# Fitting a nanobody to a Hint domain

How does a binder grip a surface where charged side chains, small hydrophobic groups and bare backbone lie side by side? Each needs a different partner, and covering a polar group without supplying one costs energy. That is the problem posed by this site on a Hedgehog/Intein (Hint) domain-containing protein from Paracoccus.

Target sequence: MPCFTAGVRLLTAKGQRPVEKIAVGDLVETADNGLQPVRWVGSRTLDAVDLAAAPELRPIRIARGALGDGLPKRDIMVSPQHRMLVRSAIAQRMFGADEVLVAAKHLVGLAGVSVADDVTEVTYLHLLFDRHEVVFAEGARSETLYVGAEALRSVGEAARAEILALFPQLAQGADTAGARMFLTGRQGRDLAAQHAGVALQ

Starting nanobody: QVQLVESGGGLVQPRGSLRLSCAASGFTSSIFRMSWYRQAPGKEREMVSTIFIFEDIINYSDSVKGRFTISRDNAKNTVYLHMNSLKPEDTAVYYCNARLNSGSPWGQGTQVTVSS

A model of the two together, with the target as the first chain:
Amino acid sequence: MPCFTAGVRLLTAKGQRPVEKIAVGDLVETADNGLQPVRWVGSRTLDAVDLAAAPELRPIRIARGALGDGLPKRDIMVSPQHRMLVRSAIAQRMFGADEVLVAAKHLVGLAGVSVADDVTEVTYLHLLFDRHEVVFAEGARSETLYVGAEALRSVGEAARAEILALFPQLAQGADTAGARMFLTGRQGRDLAAQHAGVALQ
Amino acid sequence: QVQLVESGGGLVQPRGSLRLSCAASGFTSSIFRMSWYRQAPGKEREMVSTIFIFEDIINYSDSVKGRFTISRDNAKNTVYLHMNSLKPEDTAVYYCNARLNSGSPWGQGTQVTVSS
Repeated sequence: MPCFTAGVRLLTAKGQRPVEKIAVGDLVETADNGLQPVRWVGSRTLDAVDLAAAPELRPIRIARGALGDGLPKRDIMVSPQHRMLVRSAIAQRMFGADEVLVAAKHLVGLAGVSVADDVTEVTYLHLLFDRHEVVFAEGARSETLYVGAEALRSVGEAARAEILALFPQLAQGADTAGARMFLTGRQGRDLAAQHAGVALQ
Repeated sequence: QVQLVESGGGLVQPRGSLRLSCAASGFTSSIFRMSWYRQAPGKEREMVSTIFIFEDIINYSDSVKGRFTISRDNAKNTVYLHMNSLKPEDTAVYYCNARLNSGSPWGQGTQVTVSS
């Protein structure tokens, strides 16, 4: 699930706000569609026992500047599946799109991107909008929750019921369009390897 | 308030099999992890198996790998522990544990005794 960690600030109509303080109805700046209201918020707190039992759920730390152009402006942490927007001439050559969405765990090949093994507790938050959006997390472009048929099956039953009340068309198999091309795990790792020691644009 | 009820324990011969069940009820937020623990007489409680519900991540302790299988029935909010090739060393009280944002409740336990 694409998640921000508590403390990450998103650009909103009211300026930079920590993601854990963002509520349903708040207006968040999006790259493609201006200010958009949050429709649903989900959260989960993993403790040391959870993280020891599932090391693959540990957050990915993205250091200040690791994504190019001095971005993010501060270190951020996101869930491993959370996609960051990467703009790259290499991505254009490899995949036919110069802006792609790549799960953070597949960017670990970049300098400044690592598994945060030192974390003993993490609160993950995800935001749902009318569409799959790209938002600004400490200035870095990153995805919001993408609700396809698979993602809807993997949320808890209570969350599924809330989402289906908001978007009944999803019960009939309708999917939302992705904001950008999604890279597979292999494509993302290949891209990161091509950028090893080379700054992203 | 969350309630966890274990069942399926009993007396079994070595190399035998049992299936434990843990039924969850009374929760208001989603359970995202279910675990089996066990405690033998005079020993510390130890993890046996864990399942993360949303990611379908399953882990086993080394002592039970290849012999025990955790599974679940989402419709019944029930987790199972299928225990095969049982050994006297598996004798313990088996506990179910759940993880929610509101806490980490425990069941009362079910006794498994493997005769020597």

All structures here are computed, and each change in binding reflects a model's assessment of the interface, not a measurement. Residues are numbered sequentially along each chain, without an antibody numbering scheme. Mutations are always in the binder and are made on the current lead, initially the starting nanobody.

## The charged side chains

Q: Binder R33 forms a salt bridge with target D50, I57 rests against target A54, E56 and L57, and R99 pairs with target D47 and D50 while hydrogen-bonding to the T45 backbone. What do R33K, I57T and R99Q do together?

A: Predicted binding is much weaker, and the model finds no reliable placement for the binder. Removing a positive charge opposite the aspartates may hurt, but no mutation can be singled out.

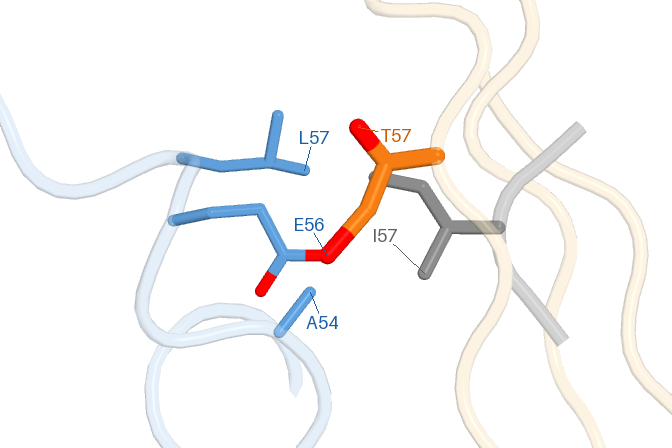
I57T near target A54, E56 and L57, with the old side chain gray, the new one orange and target residues blue. The close-ups each come from a single predicted structure, whose polar contacts are dashed; only those that persist from model to model count as bonds in the text.

Q: Binder E55, in CDR2, makes a salt bridge with target R44 and leans on target L57. How does E55M fare?

A: Predicted affinity is far lower. Methionine keeps the L57 contact but cannot pair with R44, so the charge is probably what matters.

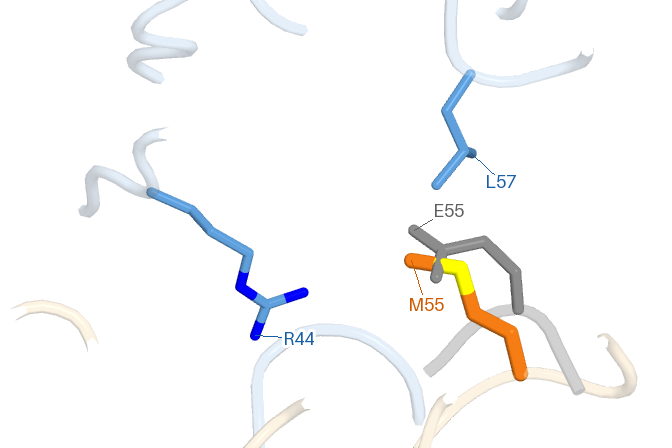
E55M beside target R44 and L57.

Q: Binder S30 grazes target G156 to A158, I57 lies against the target's A54, E56 and L57, and R99 bridges the target aspartates. What about S30H, I57V and R99Q?

A: Predicted binding is far weaker, with no trustworthy pose. R99Q is again a suspect, and again has company.

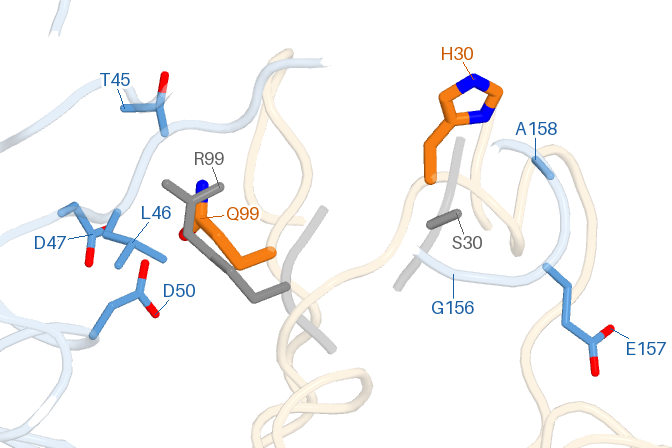
R99Q and S30H with target T45 to D47, D50 and G156 to A158.

## The helix at target E157 and the neighboring strand

Q: Binder S30, in CDR1, only brushes the place where a target loop enters a helix. What does S30D do alone?

A: Predicted affinity is higher, and this variant becomes the current lead. D30 nestles against target G156 and A158 and hydrogen-bonds to the backbone of E157, A158 and A159, although binder F54 loses touch with target S154. A helix's first turn has unpaired NH groups and a partial positive charge, so the carboxylate likely acts as a cap.

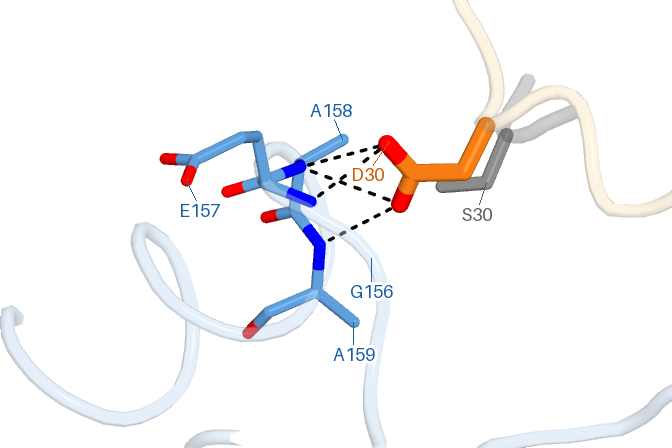
S30D beside target G156, E157, A158 and A159.

Q: Binder F32 covers target R44 and L46, R99 engages the target's T45 backbone and aspartates, and N101 hydrogen-bonds to the target's S43 backbone. How do F32Y, R99N and N101D fare?

A: Predicted binding is much weaker. Y32 gains a backbone bond to S43 but leaves L46, N99 keeps only the T45 bond, and D101 merely skims the strand. Losing salt bridges while adding negative charge near an acidic patch is a plausible cause.

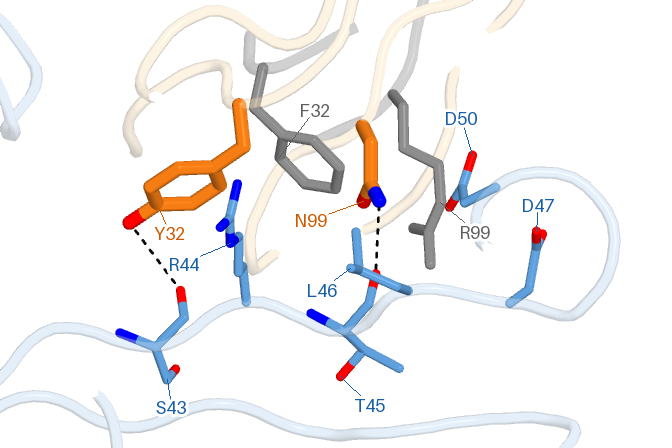
R99N and F32Y with target S43 to D47 and D50.

## Around the helix at target D50

Q: Binder F52 lies across target D50, A53, A54 and L57, I57 meets target A54, E56 and L57, and I58 has no consistent partner. What follows from F52L, I57N and I58T?

A: Predicted binding is stronger, and all three mutations enter the current lead. L52 sits against target D50 and A53, N57 hydrogen-bonds to target E56 and the A53 backbone, and T58 hardly reaches the target. Binder R33 now also pairs with target D47, and both R33 and binder T50 contact target V49. Some contacts disappear, including binder N59's bond to A53. Smaller side chains may let the helix settle differently, but the credit belongs to the set.

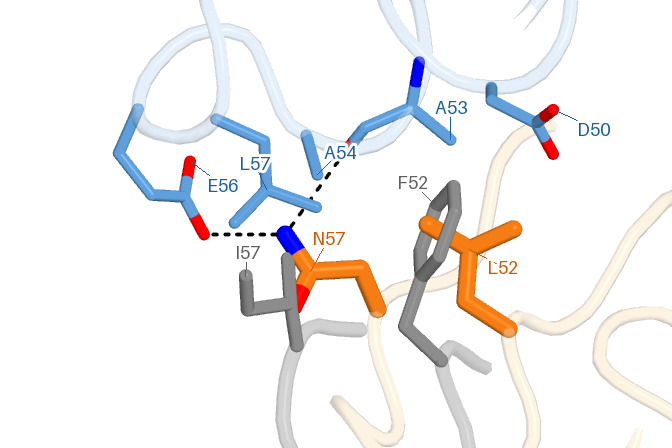
F52L and I57N with target D50, A53, A54, E56 and L57.

Q: Binder R99, in CDR3, now pairs with target D47 and hydrogen-bonds to the target's T45 backbone. What does R99K change?

A: Predicted affinity is about the same, so the lead keeps arginine. Lysine retains the backbone bond and pairs with both D47 and D50. With glutamine and asparagine appearing only in much poorer variants, positive charge seems the important feature.

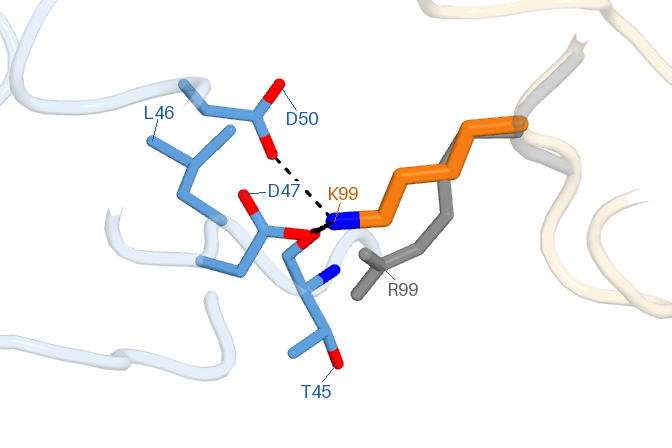
R99K with target T45, L46, D47 and D50.

Q: Binder L52 presses against target D50 and A53. What happens with L52G?

A: Predicted affinity is far lower, and the model cannot settle on a pose. Glycine removes the hydrophobic contact and may also loosen CDR2.

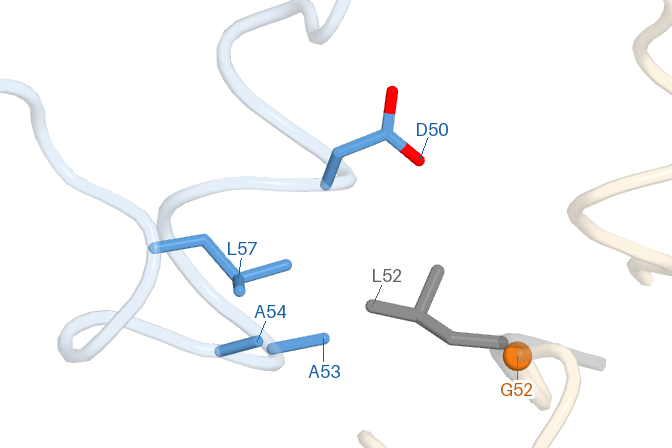
L52G near target D50, A53, A54 and L57, with the variant laid onto the earlier design's pose.

## CDR1 and the target strand

Q: Binder D30 caps the target helix at E157, R33 pairs with target D47 and D50, and N101 bonds to the target's S43 backbone. What of D30P, R33K and N101Q?

A: Predicted binding is much weaker. The pose moves, P30 offers no cap, and Q101 only grazes the target. K33 keeps both salt bridges but loses target V49. The missing backbone bonds may explain more than the swap of one positive residue for another.

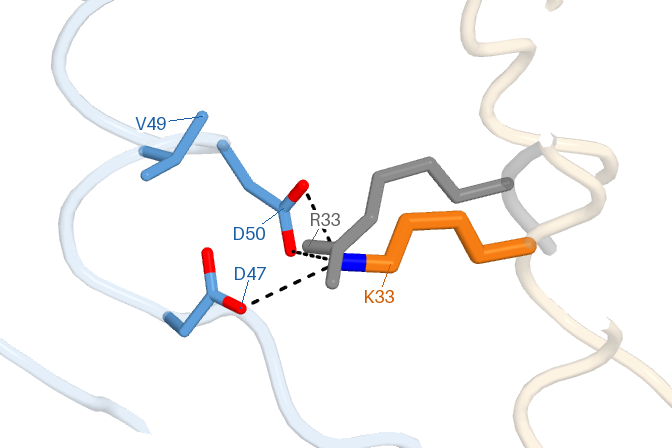
R33K with target D47, V49 and D50.

Q: Binder F32 rests on target R44, R33 spans target D47, V49 and D50, and N101 holds the target's S43 backbone. How do F32W, R33I and N101S turn out?

A: Predicted affinity is far lower. In a shifted pose, W32 reaches target L46 and I33 meets target D50 and A53, but the R33 salt bridges and N101 bond are gone. Even the unmutated D30 loses part of its cap. The new nonpolar contacts apparently cannot replace the polar ones.

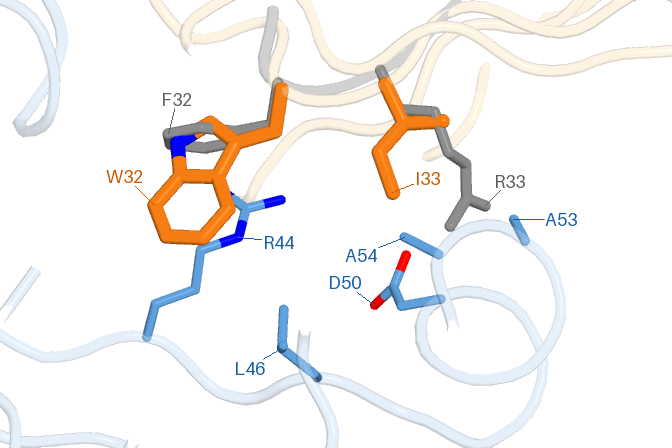
R33I and F32W with target R44, L46, D50, A53 and A54, with the old binder laid onto the new pose.

## The loop at target G156 and the flanking helices

Q: Binder F54, in CDR2, now contacts only target G156. What does F54I do?

A: Predicted affinity is higher, making this the current lead. I54 lies along target S154, V155 and G156. A compact aliphatic side chain may fit this turn better than a flat ring.

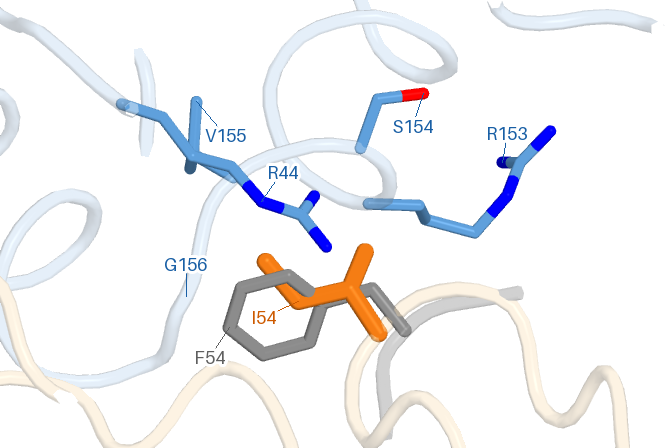
F54I with target R44 and R153 to G156.

Q: Binder N59 sits against target A53. What is the effect of N59L?

A: Predicted binding is essentially unchanged, and the lead keeps asparagine. Leucine adds contact with target A52, and binder N101 gains a hydrogen bond to target S43, without evident benefit. This position seems tolerant.

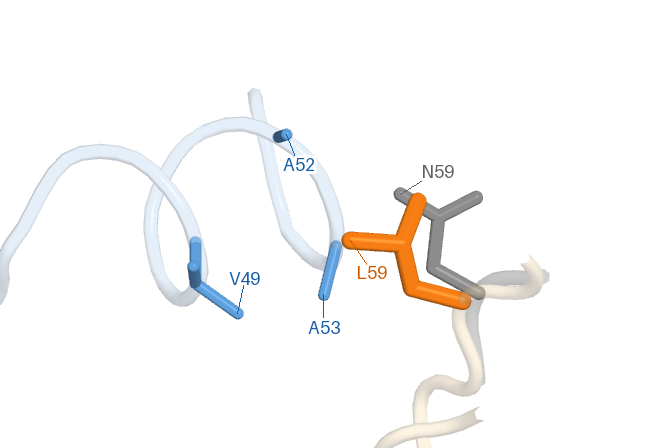
N59L with target V49, A52 and A53.

Q: Binder D30 hydrogen-bonds to the target backbone from E157 to A159. How does D30Y compare?

A: Predicted binding is weaker. Tyrosine touches target A158 but makes none of those bonds, and binder R99 loses its bond to target T45. The ring is probably a poor substitute for a capping carboxylate.

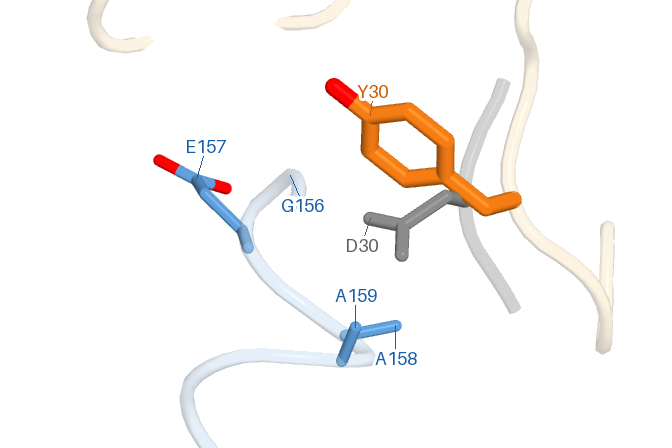
D30Y beside target G156 to A159.

Q: Binder D30 caps that helix, F32 contacts target R44, and L52 meets target D50 and A53. What comes of D30N, F32I and L52A?

A: Predicted affinity is much lower. I32 still touches R44, but neither N30 nor A52 keeps a stable contact. Losing the cap and shrinking position 52 both echo earlier setbacks, though their shares cannot be separated.

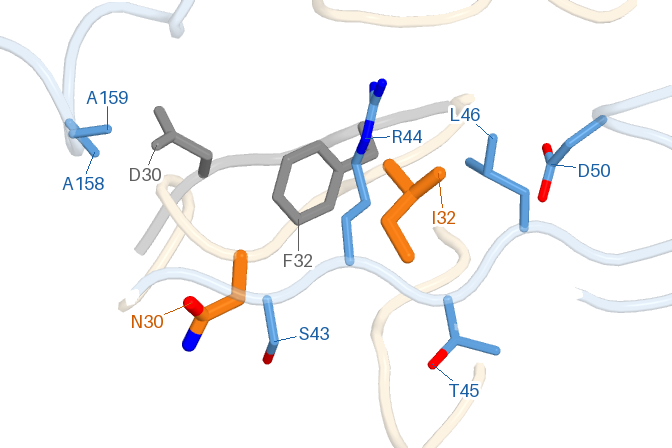
D30N and F32I with target S43 to L46, D50, A158 and A159.

Q: Binder I54 follows target S154, V155 and G156. What about I54L?

A: Predicted binding holds about level, so isoleucine stays. Leucine contacts only V155, which suggests that aliphatic character matters more than breadth of contact. The contacts alone do not explain the tie.

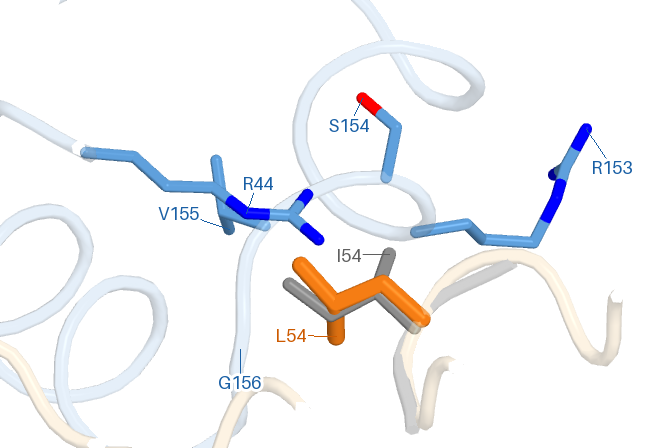
I54L with target R44 and R153 to G156.

## What the target wants

The best design carries S30D, F52L, F54I, I57N and I58T. Its predicted binding is far stronger than the starting nanobody's, and the model is confident in its interface.

Final nanobody: QVQLVESGGGLVQPRGSLRLSCAASGFTSDIFRMSWYRQAPGKEREMVSTILIIEDNTNYSDSVKGRFTISRDNAKNTVYLHMNSLKPEDTAVYYCNARLNSGSPWGQGTQVTVSS

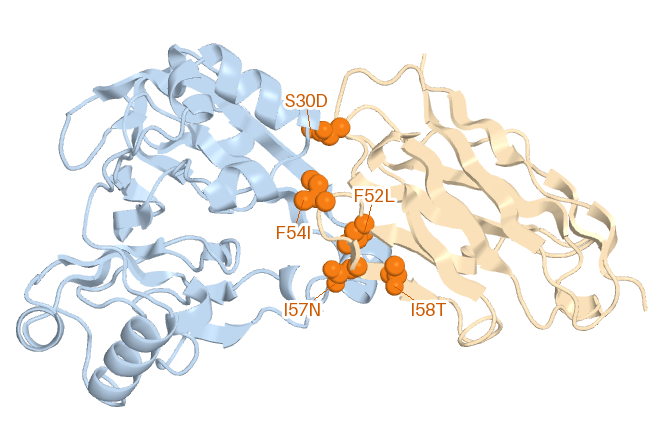
The final complex, with the target pale blue, the binder pale orange and side chains that differ from the start as orange spheres.

The predictions favor aspartate at binder position 30 to cap the target helix at E157, and glutamate at 55 to meet target R44. Opposite target D47 and D50, they favor positive charge at binder positions 33 and 99, with lysine serving as well as arginine at 99.

Binder position 52 appears to need hydrophobic bulk such as leucine, and 54 suits isoleucine or leucine. Binder N57 and N101 supply backbone hydrogen bonds and F32 covers target R44, although none of these was tested alone. Binder position 59 accepts asparagine or leucine.

The predictions discourage stripping position 52 of its side chain, removing the helix cap, or trading salt bridges for nonpolar contact.